User: What surface does this nanobody cover on its target, an anti-anti-sigma factor from Asanoa?

Target sequence: MPIDSASAGVDTARIRLVGEFDGANAGLLHDEVLALLSRIRLSRIVVDMHLVTLADSTALGTLVSCHRAAAAAGAVLTIEAPSPFVRRVLWVSGLQGLFGLAPPAVVASPRA

Starting nanobody: EVQLVESGGGLVQAGGSLRLSCVASGITISNDIMAWYRQPPGNERDWVATIVQDLTLYADSVKGRFTVSRDNAKNTLYLQMNSLEPEDTATYYCWDMNNDIWGQGTLVTVSS

The predicted pose of the binder on its target:
Amino acid sequence: MPIDSASAGVDTARIRLVGEFDGANAGLLHDEVLALLSRIRLSRIVVDMHLVTLADSTALGTLVSCHRAAAAAGAVLTIEAPSPFVRRVLWVSGLQGLFGLAPPAVVASPRA
Amino acid sequence: EVQLVESGGGLVQAGGSLRLSCVASGITISNDIMAWYRQPPGNERDWVATIVQDLTLYADSVKGRFTVSRDNAKNTLYLQMNSLEPEDTATYYCWDMNNDIWGQGTLVTVSS
């Protein structure tokens, strides 16, 4: 189960992911985000990834879909505490800014 | 062997068009997050475009002129480049997130 916990405060919801975040379980996150947006007027959804050990294209693509769904409802979805690997692939794919992440301080684009 | 091979580069006059191809072998790229990068002579690699599922993202410098697309049947990523300018001169690389690999690059030279 990739969702360890989910909670909502006044206008911010937090979802903590645990373990492998991939196509087999990314739908659970999508369902949780949609449920929160339908029940609560939120300005922000924070996806806490500090316990995530693996993420693939399908999982990260689902996060993009969740971000678009949140934006349609007037909320911003951001990522918190991604692993160095997840932060790097978000940077190389140009997605880091979408999720509110600063560029990695020491990671440059790979050489050819 | 797993590899990405770019092709379609060449010499073109300013205002012209080129279509680059990135053919994947040894892997299936149909659901992968993939990106195009470019490295101008004597400079660092710059992000150009990313495809995430059915969403495409572009660097500001190429928006409206470049289009990324994917043909799953041919296991190929494309970059259509229109209204080319001399500052588009660079070696263009494709990148696949799931395998974290780059192609060898294809050179595009835009003459004034």
């Amino acid at each position: 189960m990739p969702i360890d916990s989910a909670s909502a405060g006044v206008d911010t919801a937090r979802i903590r992911l645990v373990g492998e975040f991939d196509g087999a379980n990314a739908g659970l996150l999508h369902d949780e985000v949609l449920a929160l947006l339908s029940r609560i007027r939120l300005s922000r959804i924070v996806v806490d990834m500090h316990l995530v050990t693996l993420a693939d294209s399908t999982a990260l693509g689902t996060l993009v879909s969740c971000h678009r769904a949140a934006a349609a409802a007037g909320a911003v979805l951001t990522i918190e505490a991604p692993s160095p690997f997840v932060r790097r692939v978000l940077w190389v794919s140009g997605l880091q800014g979408l999720f509110g992440l600063a560029p990695p301080a020491v990671v440059a684009s790979p050489r050819a | 062997e797993v590899q990405l091979v770019e092709s379609g580069g060449g010499l073109v006059q300013a205002g012209g068009s080129l279509r680059l191809s990135c053919v994947a072998s040894g892997i299936t790229i149909s659901n992968d997050i993939m990106a195009w990068y470019r490295q101008p002579p004597g400079n660092e690699r710059d992000w150009v475009a990313t495809i995430v599922q059915d969403l495409t993202l572009y660097a500001d410098s190429v928006k409206g002129r470049f289009t990324v697309s994917r043909d799953n049947a041919k296991n190929t990523l494309y970059l259509q480049m229109n209204s080319l300018e001399p500052e588009d001169t660079a070696t263009y690389y494709c990148w696949d997130m799931n395998n974290d690999i780059w192609g060898q690059g294809t050179l595009v030279t835009v003459s004034s």

Model: It covers a mostly helical patch running from target S57 to R68 and from R88 to L95, where nonpolar side chains mix with serines and arginines. All structures and outcomes here are computed, not measured. Numbering is sequential along each chain, with no antibody scheme. Each round is compared with the working design, the best so far.

User: What does W to F at binder position 95 do?

Model: Predicted binding is far weaker. In CDR3, W95 rests against target V89, V92 and S93, while the variant has no reliable placement. The smaller ring probably covers too little of this patch.

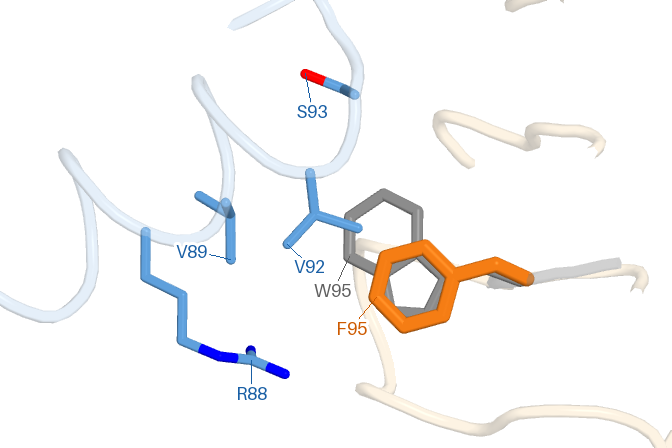
W to F at position 95 on the earlier pose, near target R88, V89, V92 and S93, with the old side chain gray, the new orange and target residues blue. Each close-up shows one of several predicted models, with close polar atoms joined by dashes; the text counts only contacts that most of the models share.

User: And M to F at position 97 with N to D at position 98?

Model: The pair comes out far behind in the prediction. In CDR3, M97 lies against target D56, S57, L60 and V89, and N98 hydrogen-bonds to S57. F97 meets only V92, D98 finds no lasting partner, and binder I33 loses its bond to S57. Either substitution could be responsible.

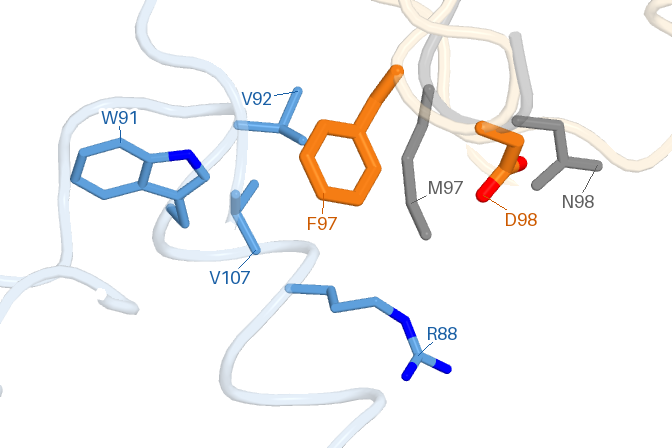
M to F at position 97 and N to D at position 98, old binder overlaid on the new pose, near target R88, W91, V92 and V107.

User: What about D to R at position 32?

Model: Predicted affinity is much lower. D32 in CDR1 only grazes target S57, yet with arginine the binder's position becomes uncertain. So faint a contact doesn't explain the loss.

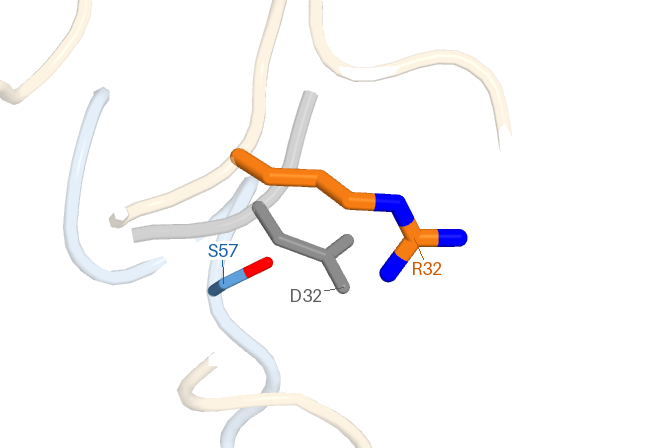
D to R at position 32, beside target S57.

User: And D to I at position 32?

Model: This also falls far behind in the prediction, with no dependable arrangement. Since both charged and nonpolar replacements fare poorly, the aspartate may help shape its own loop.

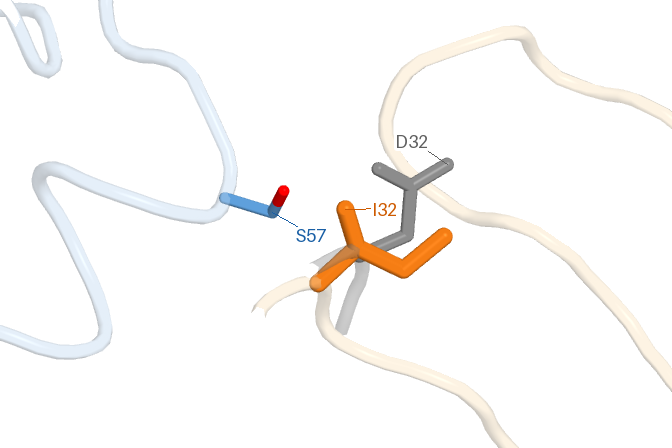
D to I at position 32, beside target S57.

User: How about Q to E at position 53 with L to F at position 57?

Model: Together they give far weaker predicted binding. In CDR2, Q53 touches target G61 and hydrogen-bonds to S65, while L57 meets target L95. The variant cannot be placed reliably, and the effects of the new charge and ring can't be separated.

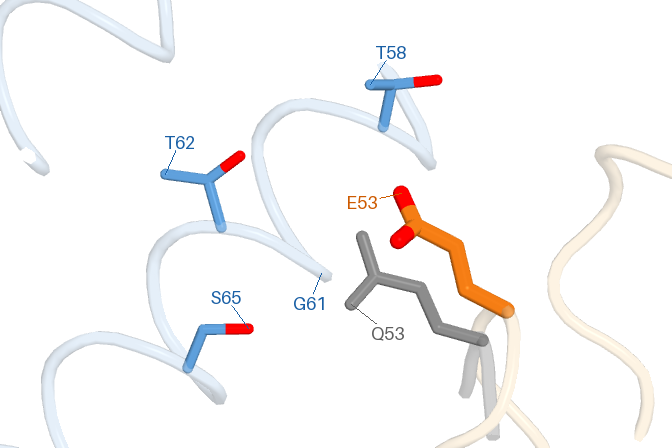
Q to E at position 53, near target T58, G61, T62 and S65.

User: What follows from N to D at position 31 with T to I at position 50?

Model: Predicted affinity is far lower. N31 in CDR1 merely brushes target S57 and T58, but T50 in CDR2 hydrogen-bonds to the backbone of target S93. The new complex is uncertain. Isoleucine lacks the hydroxyl for that bond, a plausible cause, though it isn't tried alone.

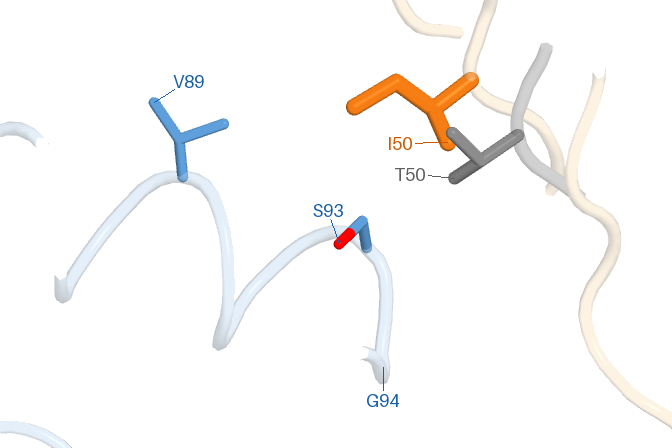
T to I at position 50, near target V89, S93 and G94.

User: And M to A at position 97 with D to N at position 100?

Model: The variant comes out behind in the prediction. It sits differently, with A97 touching target V92 in place of methionine's broad footprint. The salt bridge from CDR3's D100 to target R88 disappears, and neutral N100 has no steady partner. Both losses may count.

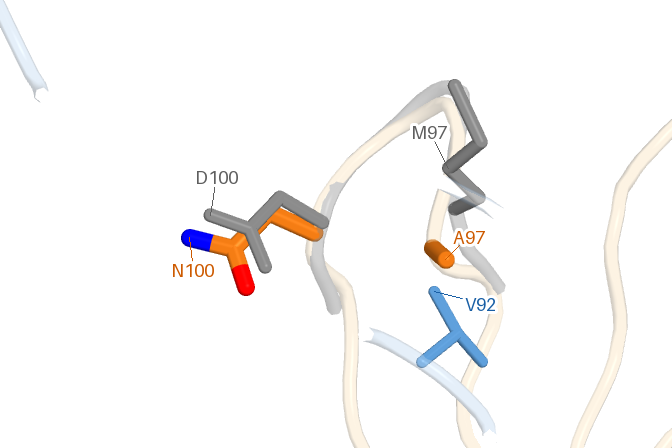
M to A at position 97 and D to N at position 100, old binder overlaid on the new pose, near target V92.

User: What of V to K at position 52 with N to Y at position 98?

Model: Predicted binding is much weaker. V52 in CDR2 nestles against target V64 and L95, and N98 bonds to S57, but no trustworthy structure emerges for the variant. A charge among nonpolar neighbors or a bulky ring at the serine could each be disruptive.

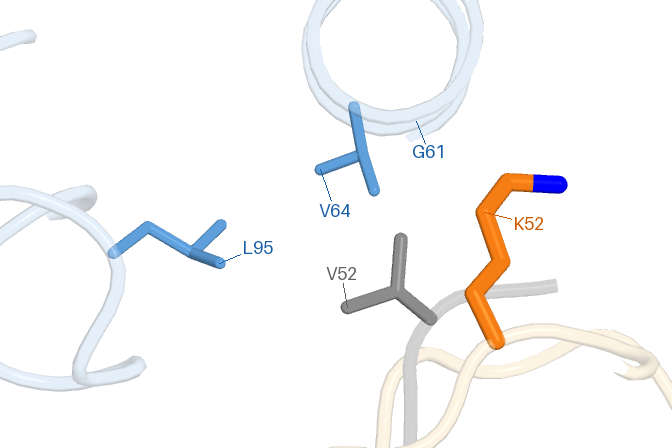
V to K at position 52, near target G61, V64 and L95.

User: What does I to R at position 33 do?

Model: It lands far behind in the prediction. I33 in CDR1 sits against target S57 and L60, hydrogen-bonding to S57 through its backbone. Arginine leaves the placement unresolved, perhaps because it is too long and polar for the spot.

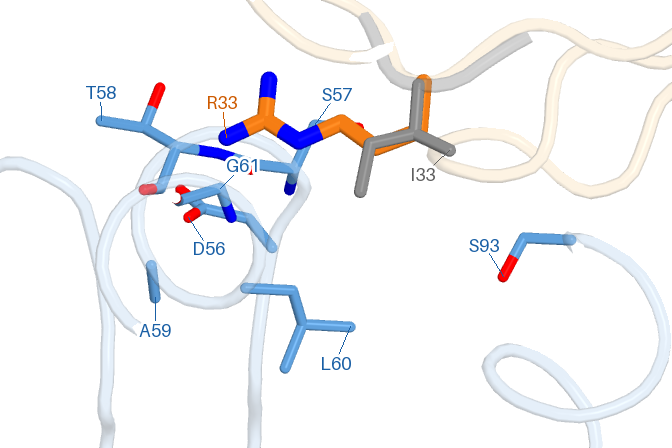
I to R at position 33 on the earlier pose, near target D56 through G61 and S93.

User: And L to Y at position 57?

Model: Predicted affinity is higher, and Y57 enters the working design. Leucine touches target L95, whereas tyrosine also reaches V64. Binder framework residue W47 gains contact with target S93, including a hydrogen bond to its backbone, though binder D54 loses its salt bridge to R68. Wider nonpolar coverage may outweigh that loss.

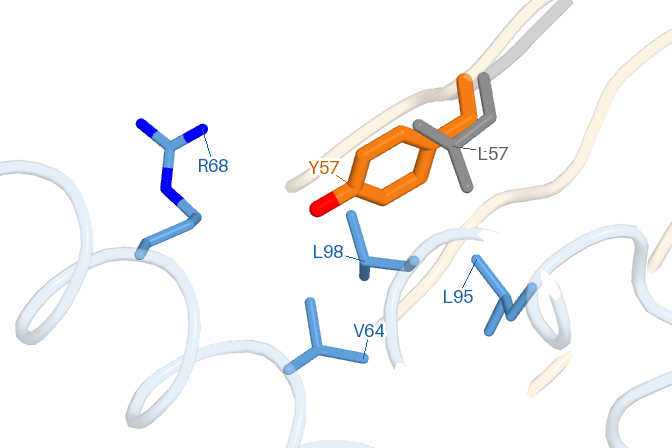
L to Y at position 57, near target V64, R68, L95 and L98.

User: How about V to I at position 52 with Y to F at position 57?

Model: The prediction puts this far behind. V52 now touches target G61 and V64, and Y57 spans V64 and L95, while the variant has no clear placement. Extra bulk at 52 or the missing hydroxyl at 57 could be the cause.

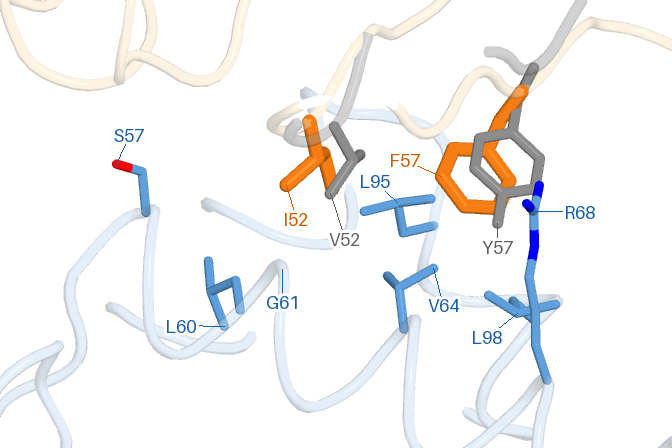
V to I at position 52 and Y to F at position 57, near target S57, L60, G61, V64, R68, L95 and L98.

User: What about D to E at position 100?

Model: Predicted binding is about the same, so D100 stays. Both acids form the salt bridge with target R88, suggesting that this flexible partner tolerates either length.

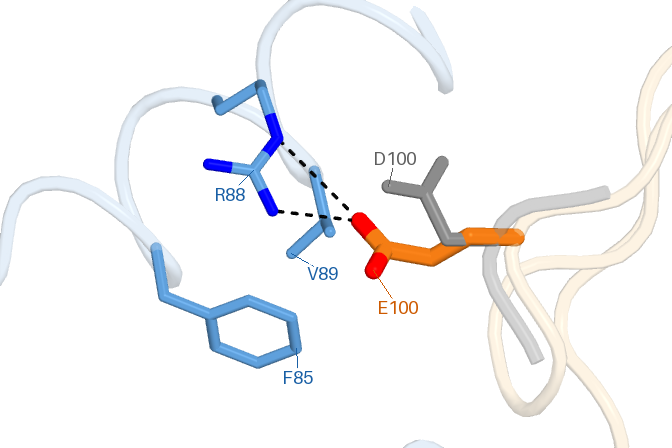
D to E at position 100, near target F85, R88 and V89.

User: And I to W at position 33?

Model: Predicted affinity drops a long way. Isoleucine's fit against target S57 and L60 gives way to an uncertain complex. As with arginine, the side chain is probably too large.

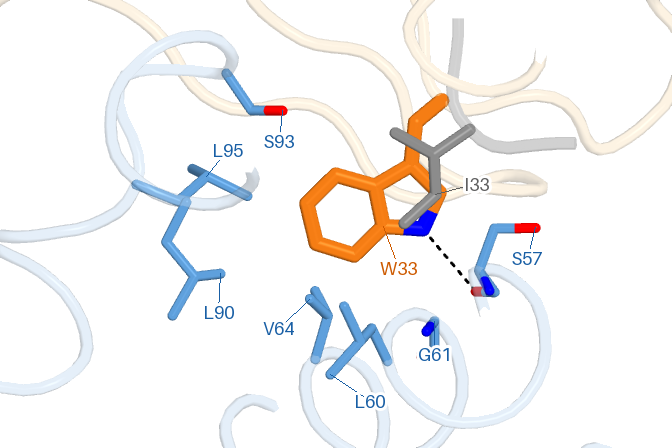
I to W at position 33, near target S57, L60, G61, V64, L90, S93 and L95.

User: What comes of I to V at position 33 with L to W at position 55?

Model: The pair comes out ahead in the prediction, and both join the working design. V33 keeps isoleucine's contacts with target S57 and L60. In CDR2, L55 touches only target R68, while W55 spreads across V64, S65 and R68. Binder Q53 loses its hold on G61. The broad ring may supply the gain, but neither substitution is isolated.

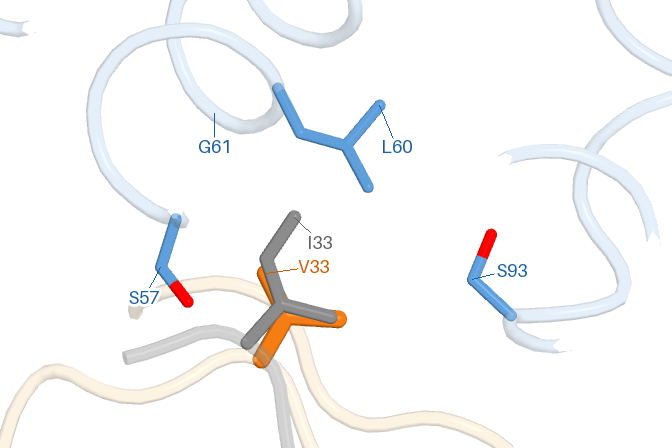
I to V at position 33, near target S57, L60, G61 and S93.

User: And V to F at position 52?

Model: Far weaker binding is predicted. Valine sits against target V64, and phenylalanine leaves the binder without a convincing position. Every larger residue tried here accompanies a steep loss, which suggests limited room.

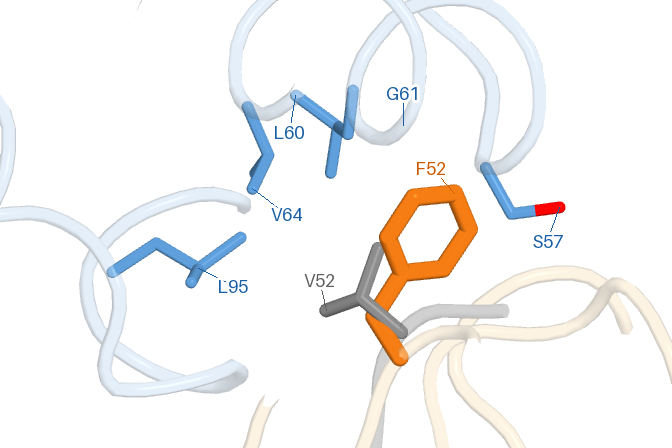
V to F at position 52, near target S57, L60, G61, V64 and L95.

User: What does Q to N at position 53 do?

Model: Predicted affinity is essentially unchanged, and Q53 stays. By now it only skims target G61 and T62, and asparagine skims G61, so shortening the amide apparently costs little.

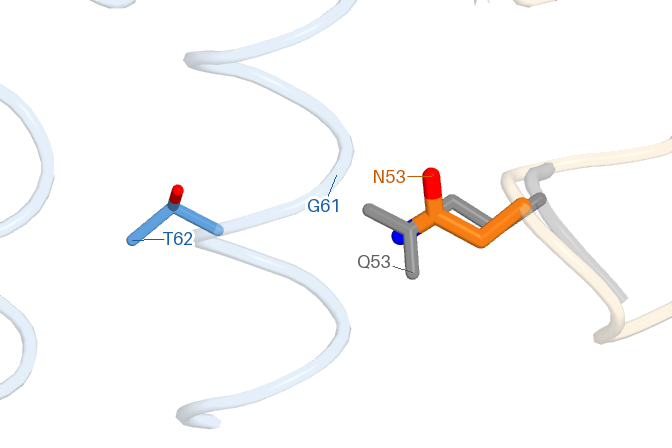
Q to N at position 53, near target G61 and T62.

User: How about T to Y at position 50?

Model: It trails far behind in the prediction. Threonine fits against target S93 and bonds to its backbone, whereas the tyrosine variant can't be positioned reliably. Like isoleucine, tyrosine presumably cannot put a hydroxyl where threonine does.

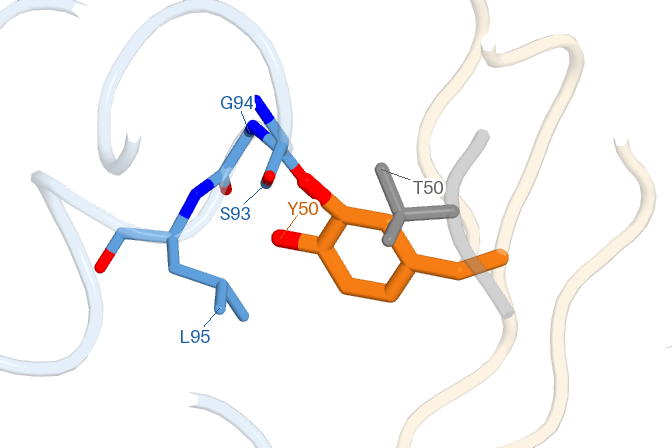
T to Y at position 50, near target S93, G94 and L95.

User: And M to F at position 97 with D to N at position 100?

Model: Predicted binding is weaker. F97 keeps methionine's contacts with target D56, S57, L60 and V89 but misses L54. N100 gives up the R88 salt bridge and just brushes P110. Binder V33 and N98 also lose backbone hydrogen bonds with S57. The rigid ring may displace them, though the lost charge could matter too.

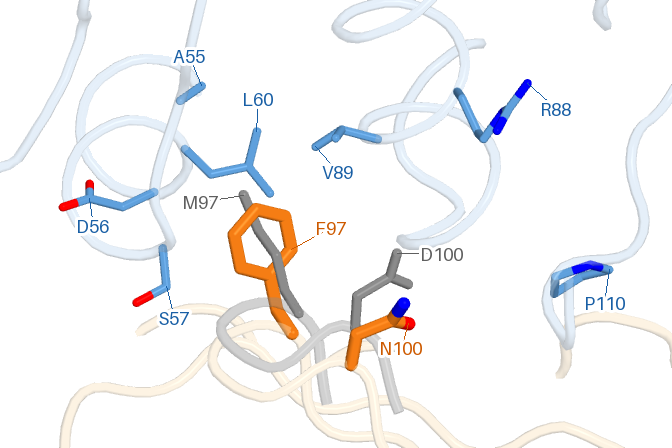
M to F at position 97 and D to N at position 100, near target A55, D56, S57, L60, R88, V89 and P110.

User: What about N to H at position 31 with W to E at position 55?

Model: These come out behind in the prediction. Either residue at 31 hardly reaches target S57. E55 forms a salt bridge with target R68 but abandons tryptophan's contacts with V64 and S65. Binder Q53 regains G61 and S65, and framework R45 meets target R111. These gains seem not to replace the ring's coverage, although H31 may contribute.

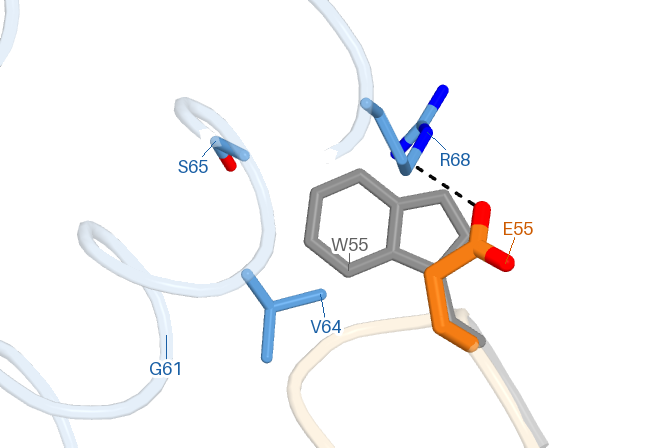
W to E at position 55, near target G61, V64, S65 and R68.

User: Which design is best overall?

Model: The one carrying I to V at position 33, L to W at position 55 and L to Y at position 57. Its predicted binding is far stronger than the starting nanobody's, and its modelled interface is confident.

Final sequence: EVQLVESGGGLVQAGGSLRLSCVASGITISNDVMAWYRQPPGNERDWVATIVQDWTYYADSVKGRFTVSRDNAKNTLYLQMNSLEPEDTATYYCWDMNNDIWGQGTLVTVSS

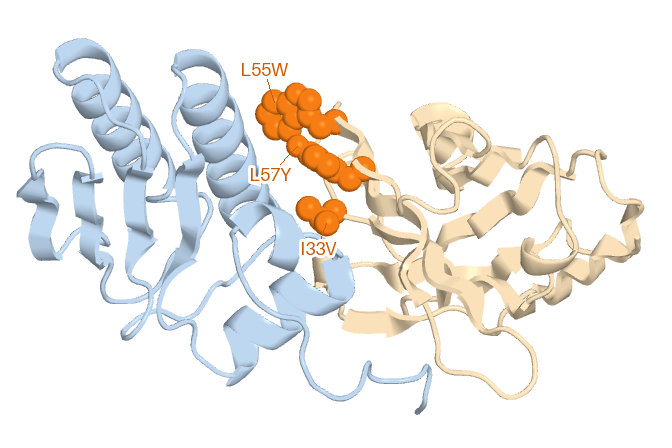
The whole final complex, with the target pale blue, the binder pale orange and side chains that differ from the start as orange spheres.

User: So what does this target want from a binder?

Model: The predictions favor broad aromatic side chains around target V64 and R68. Binder W55 covers both, while Y57 reaches target V64, L95 and L98 and hydrogen-bonds to R68 in the final model. Beside them, binder position 52 seems to need a small valine.

Around target S57 and L60, they favor valine or isoleucine at binder position 33, flexible M97 and hydrogen-bonding N98. Target V92 and S93 suit the large ring of binder W95 and the short hydroxyl side chain of T50, supported by framework Y37, W47 and W102. Target R88 pairs with either acid at position 100, and either amide serves at 53.

The predictions argue against adding bulk at binder positions 33, 50 and 52, shrinking W95, or replacing D32 despite its faint contact. Less certainly, since these substitutions come only in pairs, they discourage replacing M97 or N98, neutralizing position 100, or trading the ring at 55 for a salt bridge.